Designing a Minibinder for a Chitinophaga DUF4279 Protein

How can a small helical protein grip a surface that mixes exposed aromatic rings with charged side chains, spread over strands and loops? Rings offer greasy surface to cover, while polar groups give up water at a cost unless they find new partners. Our target, a DUF4279 domain-containing protein from Chitinophaga, poses this problem for an 82-residue binder. Every structure and outcome here is computed, and none is measured.

Target sequence: MPCNLRITGKDFDISSFLSGTELLVVKTGSKGEPRSPLRPNGEKLPYTFLTIETSRAEFGDFDTQVKDTIVYFQMHREQLLQIKETKGIDQVSLDFGIESSEDQFSQQIFLPVELIGLAAELGISIQISIYRGEYH

Starting binder: GREERRKAMIRLHAELASSMSPEESRRLDQAFDLVIKDPEALRRLEDLAMEASKNQEDPEARAKLQDEATELLDLMEELDKQ

Computed backbone of the complex, before any changes:
């Protein structure tokens, strides 16, 4: 999933935050639990995390990732406003996963003011993860 | 081919990063950089990524393959400390 909202915190209480919400949660993990349930004696999570999918658009479709995310933030604005009031949340980031191509002279990433305004209101940082066209 | 292996690697990275803070994600990036510089590690990680892509319908198999990828990445970090 190339487009997701990540909420992390060492003292983050996911159950309290999600109580009564309809957010599309795709992944969670609690501090101190095994990172992998297949390795119960392996590495323990150093923080609690919650991952929300804001778009199902692929890595090659940044414009749709943005449009879907704007709609998602507008639809769930009241629930997402609780992020700023939730103790124990340390970081909140929206990650756009995109591909770069060596066949392009330039690649433009346009962040509409609507997205910037919503992210700022909700206390959400924007991250852009660019995957190289070649790595050999 | 090569493009298919590249897309599988991108999906693997994104799946691993989706549960990480920005700091942990930067460490994951560094581990991938170590793998890219080592032809045997790169082949192994690409093979794991490709197999994970083939098992999209089997969450347990994908989780196992992601665990194997994490073990390889951890090994590369440990060797780099030596």
């Amino acid at each position: 999933m190339p487009c997701n909202l990540r909420i992390t915190g060492k003292d983050f209480d996911i159950s309290s935050f999600l109580s009564g919400t309809e957010l599309l949660v795709v992944k969670t993990g609690s501090k101190g639990e095994p990172r992998s349930p297949l390795r119960p004696n392996g590495e323990k999570l150093p923080y609690t995390f919650l991952t929300i999918e804001t778009s199902r658009a692929e890595f090659g479709d940044f414009d749709t990732q943005v449009k879907d995310t704007i709609v998602y933030f507008q639809m769930h604005r009241e629930q997402l406003l609780q992020i700023k009031e939730t103790k124990g949340i340390d970081q909140v980031s929206l990650d756009f996963g995109i591909e770069s191509s060596e066949d392009q002279f330039s690649q433009q990433i346009f962040l509409p003011v609507e997205l910037i305004g919503l992210a700022a209101e909700l206390g959400i940082s924007i991250q852009i993860s660019i995957y190289r066209g070649e790595y050999h | 081919g090569r493009e298919e292996r590249r897309k599988a690697m991108i999906r693997l990275h994104a799946e691993l990063a989706s549960s990480m803070s920005p700091e942990e994600s930067r460490r994951l990036d560094q581990a991938f950089d170590l793998v890219i510089k080592d032809p045997e590690a790169l082949r192994r990680l690409e093979d794991l990524a490709m197999e994970a892509s083939k098992n999209q319908e089997d969450p347990e198999a994908r989780a196992k393959l992601q665990d194997e990828a994490t073990e390889l990445l951890d090994l590369m970090e440990e060797l780099d400390k030596q």

Substitutions are always in the binder, and each design is built on, and compared with, the best design so far.

Problem. Ser18 in helix 1 hydrogen-bonds to target Lys27 and, through its backbone, to target Thr51. Might Ser18 to Pro be expected to weaken binding?

Solution. Yes, much poorer binding is predicted. Proline loses those bonds and only grazes the target. Its ring probably strains the helix as well.

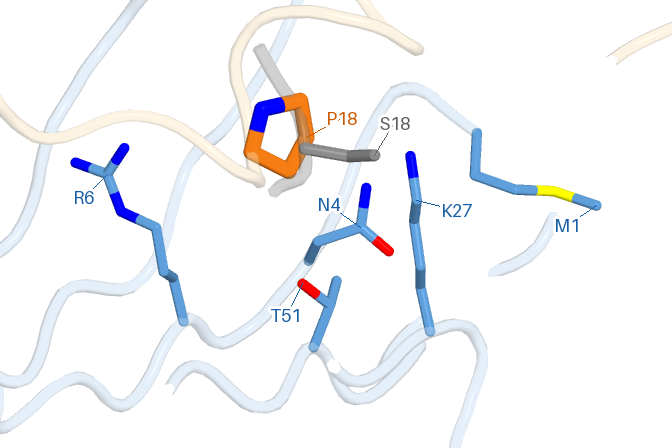
Ser18 to Pro near target Arg6, Lys27 and Thr51, with the old side chain gray, the new orange and target residues blue. Here and below, any dashes link polar atoms that lie close in one sampled model; some don't hold up in repeat predictions, and the text doesn't count them.

Problem. Ala63 in helix 4 just brushes target Leu38. Should Ala63 to Gln worry us?

Solution. No, it is predicted to enhance binding, and we keep it. Glutamine lies against target Pro37 and Leu38, apparently reaching a loop that alanine is too short to cover.

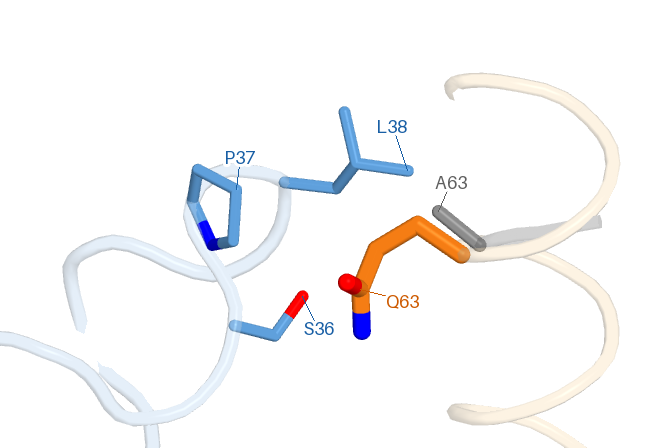
Ala63 to Gln beside target Ser36, Pro37 and Leu38.

Problem. Ile10 in helix 1 rests on target Phe59, Glu99 and Tyr131. Ser21, in the following loop, contacts target Tyr47, and Pro22, starting helix 2, meets target Gln91. Would Ile10 to Arg, Ser21 to Asn and Pro22 to Gln help or hurt?

Solution. They help greatly in the prediction, and all carry forward. Arg10 retains the packing and pairs with target Glu99, which binder Lys7 releases. Asn21 keeps a backbone bond to target Tyr47 and also reaches target Thr8 and Gln91, while the Gln22 backbone bonds to that same Gln91. This design cannot divide the credit.

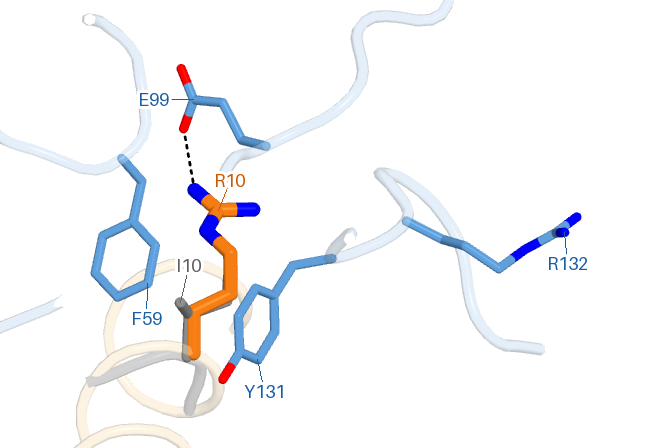
Ile10 to Arg among target Phe59, Glu99 and Tyr131.

Problem. In helix 1, Ala14 touches target Phe59 and Glu15 binds target Lys27. Glu24 in helix 2 engages target Arg35 and Tyr47. Where do Ala14 to Thr, Glu15 to Asp and Glu24 to Tyr belong: stronger, weaker or unchanged?

Solution. Much weaker, by prediction. No reliable binding arrangement emerges, so crowding or lost charge pairing can only be guesses.

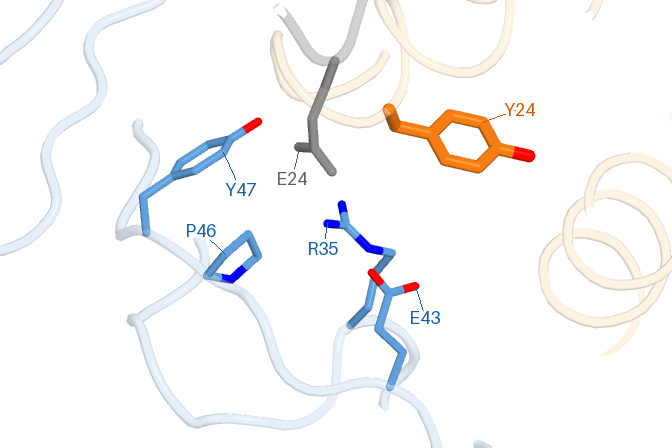
Glu24 to Tyr, overlaid on the earlier pose, near target Arg35, Glu43 and Tyr47.

Problem. Glu23 in helix 2 has no lasting contact with the target. Might Glu23 to Trp bind more poorly?

Solution. Yes, far poorer binding is expected. Tryptophan finds no steady partner either, yet the binder shifts and its Asp67 loses a salt bridge to target Arg39. Local contacts do not explain why.

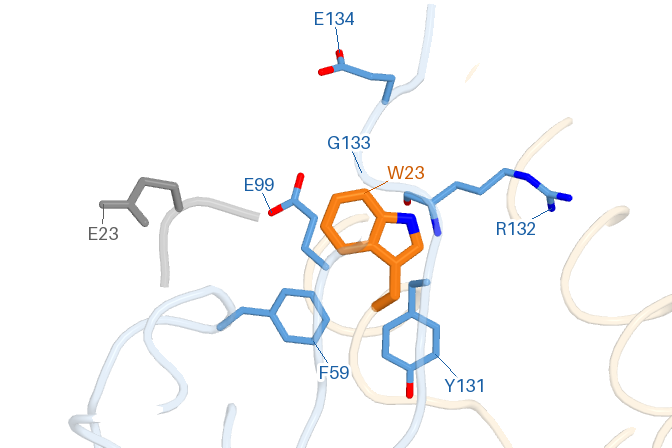
Glu23 to Trp, with the old binder overlaid on the new pose and target Phe59, Glu99 and Tyr131 drawn.

Problem. Arg11 in helix 1 forms a salt bridge with target Glu58. Could Arg11 to Glu wreck binding?

Solution. No, predicted binding hardly moves, although like charges now sit close together. The bridge comes and goes in other designs, suggesting that it contributes little. We retain arginine.

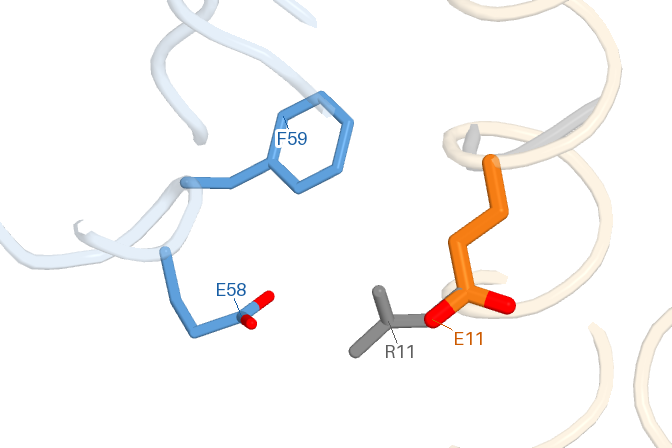
Arg11 to Glu beside target Glu58 and Phe59.

Problem. Glu60 in helix 4 leans on target Leu38. Would Glu60 to Ile help or hurt?

Solution. Neither, the model suggests, so glutamate stays. Isoleucine scarcely reaches the leucine, and a greasier side chain presumably gains little without closer contact.

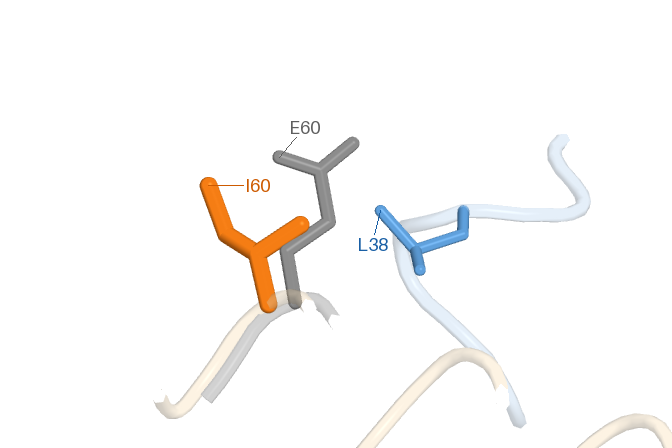
Glu60 to Ile beside target Leu38.

Problem. Met9 in helix 1 and Leu42 in helix 3 pack against target Tyr135, to which binder Glu46 hydrogen-bonds. Do Met9 to Val, Leu42 to Tyr and Glu46 to Asp make a stronger, weaker or unchanged binder?

Solution. A weaker one is predicted. None of the replacements holds a steady target contact. Valine and aspartate may be too short, and the new tyrosine may not fit, but their effects cannot be separated.

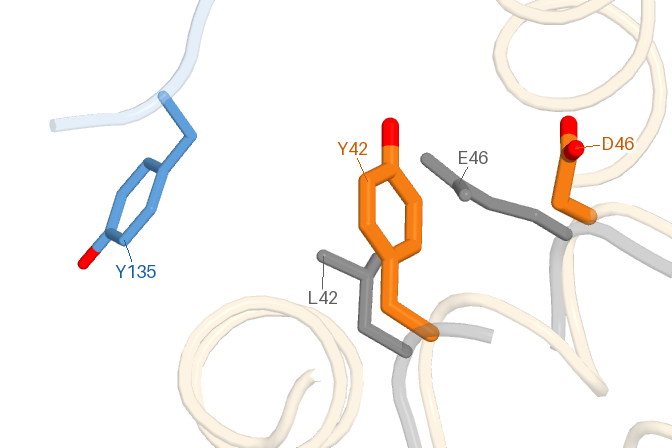
Leu42 to Tyr and Glu46 to Asp around target Tyr135.

Problem. Binder Arg6 in helix 1 packs on target Gly133 and Tyr135, bonds to that glycine's backbone and pairs with target Glu134. Might Arg6 to Leu weaken binding?

Solution. No, similar binding is expected, and we leave it aside. Leucine preserves the packing without the polar bonds, suggesting that covering this loop is enough.

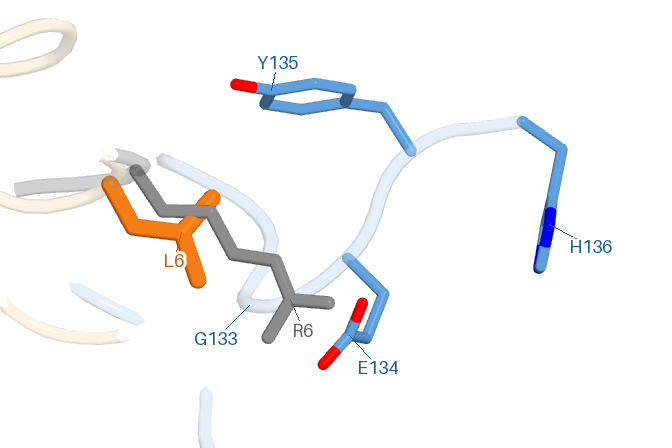
Binder Arg6 to Leu against target Gly133, Glu134 and Tyr135.

Problem. His13 in helix 1 hydrogen-bonds to target Tyr131, Asn21 nestles against target Thr8, Tyr47 and Gln91, and Glu46 bonds to target Tyr135. Are His13 to Leu, Asn21 to His and Glu46 to Lys cause for concern?

Solution. Yes, predicted binding worsens sharply, and the model cannot place the binder with confidence. Several separate anchors change together, so no single one can be blamed.

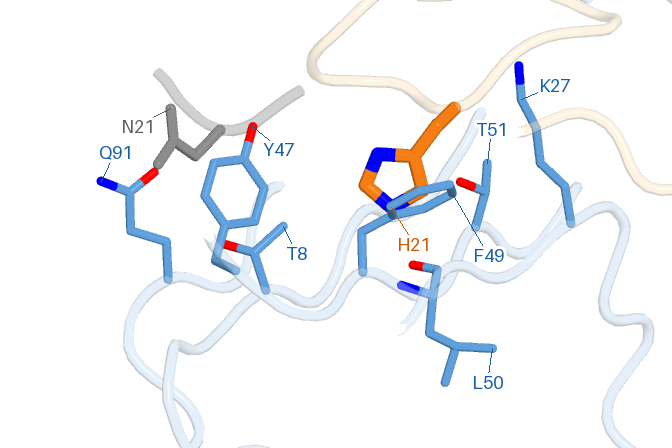
Asn21 to His, overlaid on the earlier pose, near target Thr8, Tyr47 and Gln91.

Problem. In helix 1, Arg5 grazes target Tyr135 and Ser19 rests on target Lys27 and Phe49. Ile36 in helix 2 packs on target Tyr135. Would Arg5 to Ala, Ser19 to Thr and Ile36 to Val help or hurt?

Solution. Neither, as computed, and none is adopted. Each keeps its contacts, which probably explains the tolerance, although binder Glu15 and Ser18 lose hydrogen bonds to target Lys27.

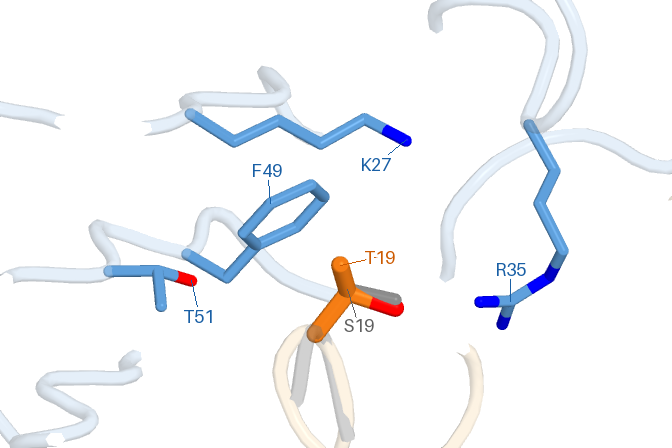
Ser19 to Thr near target Lys27 and Phe49.

Problem. Binder Arg6 covers target Gly133 and Tyr135, Arg10 lies across target Phe59, Glu99 and Tyr131, and Gln22 meets target Gln91. How would you sort Arg6 to Tyr, Arg10 to Trp and Gln22 to Arg: stronger, weaker or unchanged?

Solution. Essentially unchanged in the prediction, so we pass them over. The rings cover the same surfaces, Trp10 bonds to the backbone of target Arg132, and Arg22 keeps its own backbone bond. Such contacts may offset the lost salt bridges.

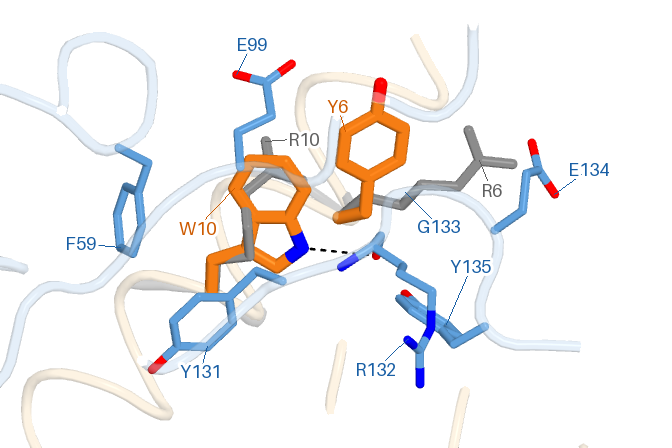
Arg10 to Trp and Arg6 to Tyr near target Phe59, Tyr131, Arg132 and Tyr135.

Problem. Asn21 sits among target Thr8, Tyr47 and Gln91, its backbone bonded to the tyrosine. Might Asn21 to Phe alone bind more poorly?

Solution. Yes, the predicted loss is large. Phenylalanine touches the same residues plus target Gly9, but the backbone bond disappears, as does the bond from binder Ser18 to target Lys27. A bulky ring probably displaces a loop that serine and asparagine both leave seated.

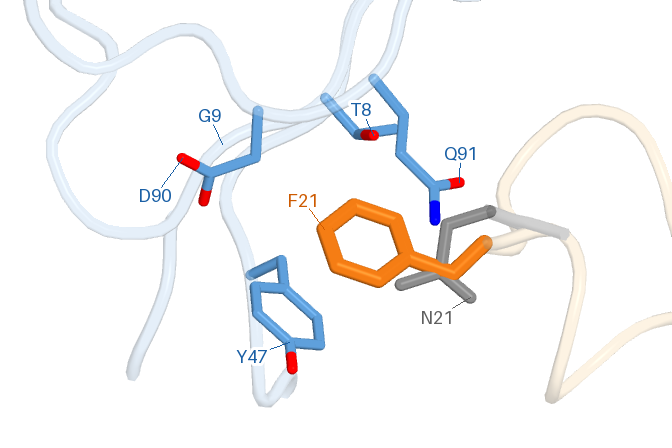
Asn21 to Phe among target Thr8, Gly9, Tyr47 and Gln91.

Problem. Arg10 packs on target Phe59 and Tyr131 and pairs with target Glu99. Is it risky to go back, Arg10 to Ile?

Solution. No, predicted binding is about the same, and arginine stays. Isoleucine keeps the packing while binder Arg6 takes over the salt bridge. The earlier gain therefore probably owes more to Asn21, Gln22 or both.

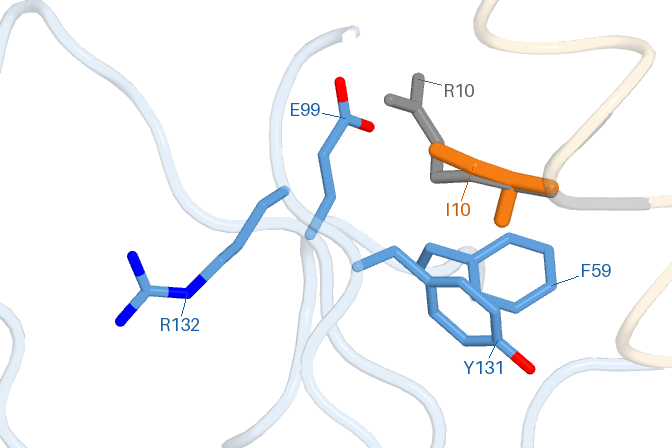
Arg10 to Ile among target Phe59, Glu99 and Tyr131.

Problem. Ala14 touches target Phe59, Glu23 has no steady partner, and Asp67 in helix 4 binds target Ser36 and Arg39. Would Ala14 to Pro, Glu23 to Gln and Asp67 to Lys help or hurt?

Solution. They are predicted to hurt badly, leaving no trustworthy pose. Proline within a helix and lysine facing an arginine are both plausible causes.

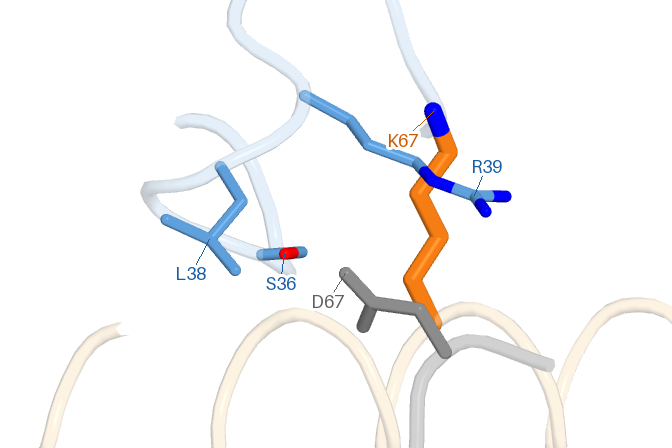
Asp67 to Lys, overlaid on the earlier pose, near target Ser36, Leu38 and Arg39.

Problem. Arg11 pairs with target Glu58, Glu15 and Ser18 hold target Lys27, and the serine also bonds to target Thr51. Are Arg11 to Lys, Glu15 to Ala and Ser18 to Asn together stronger, weaker or unchanged?

Solution. Far weaker, says the model. The binder docks differently, with Lys11 on target Met1, Ala15 on target Tyr131 and Asn18 bonded to the backbone of target Ile130. Since position 11 tolerates charge reversal, the other substitutions are likelier causes.

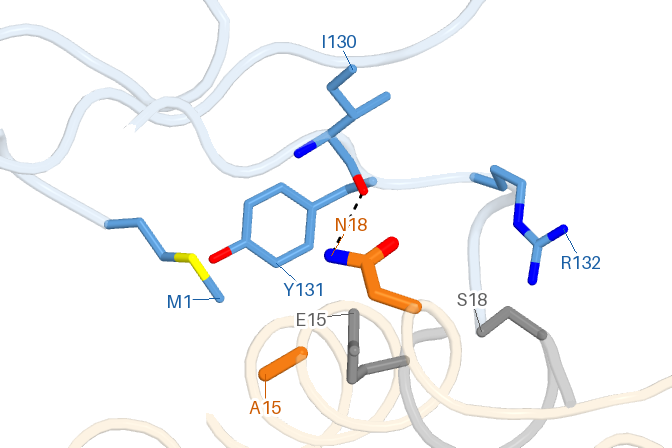
Ser18 to Asn and Glu15 to Ala, with the old binder overlaid on the new pose, near target Ile130 and Tyr131.

Problem. Ile36 and Leu42 pack against target Tyr135, and Glu71 in helix 4 pairs with target Arg39. Might Ile36 to Arg, Leu42 to Ala and Glu71 to His weaken binding?

Solution. Yes, much poorer binding is expected. Arg36 still touches the tyrosine but approaches target Arg132, while Ala42 and His71 lose contact. Repulsion, thinner packing and the missing salt bridge may all contribute.

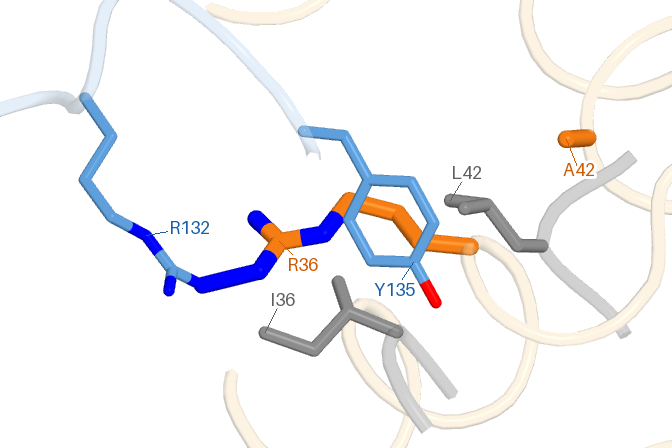
Ile36 to Arg and Leu42 to Ala near target Arg132 and Tyr135.

The best design overall carries Ile10 to Arg, Ser21 to Asn, Pro22 to Gln and Ala63 to Gln. It has a confidently modelled interface and is predicted to bind far better than the start.

Final binder: GREERRKAMRRLHAELASSMNQEESRRLDQAFDLVIKDPEALRRLEDLAMEASKNQEDPEARQKLQDEATELLDLMEELDKQ

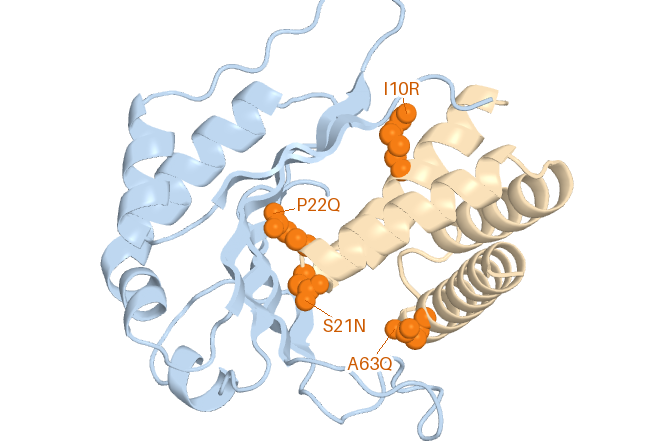
The final complex, with the target pale blue, the binder pale orange and side chains that differ from the start as orange spheres.

What does this target want? The predictions favor a compact polar residue at binder position 21, against target Tyr47, with Asn21 and Gln22 the best pair seen, and Gln63 reaching target Pro37 and Leu38. They favor keeping Glu15 and Ser18 near target Lys27, His13 against target Tyr131, and Met9, Ile36, Leu42 and Glu46 around target Tyr135. Acidic residues at 24, 67 and 71 suit target Arg35 and Arg39. Much of this support comes from grouped substitutions, so individual roles remain uncertain.

Binder positions 6 and 10 seem to need enough side chain to cover the target, charged or not, and position 11 accepts either charge. The predictions argue against proline in helix 1, bulky rings at 21 or 23, stripping the packing around target Tyr135, and positive charges facing the target's arginines.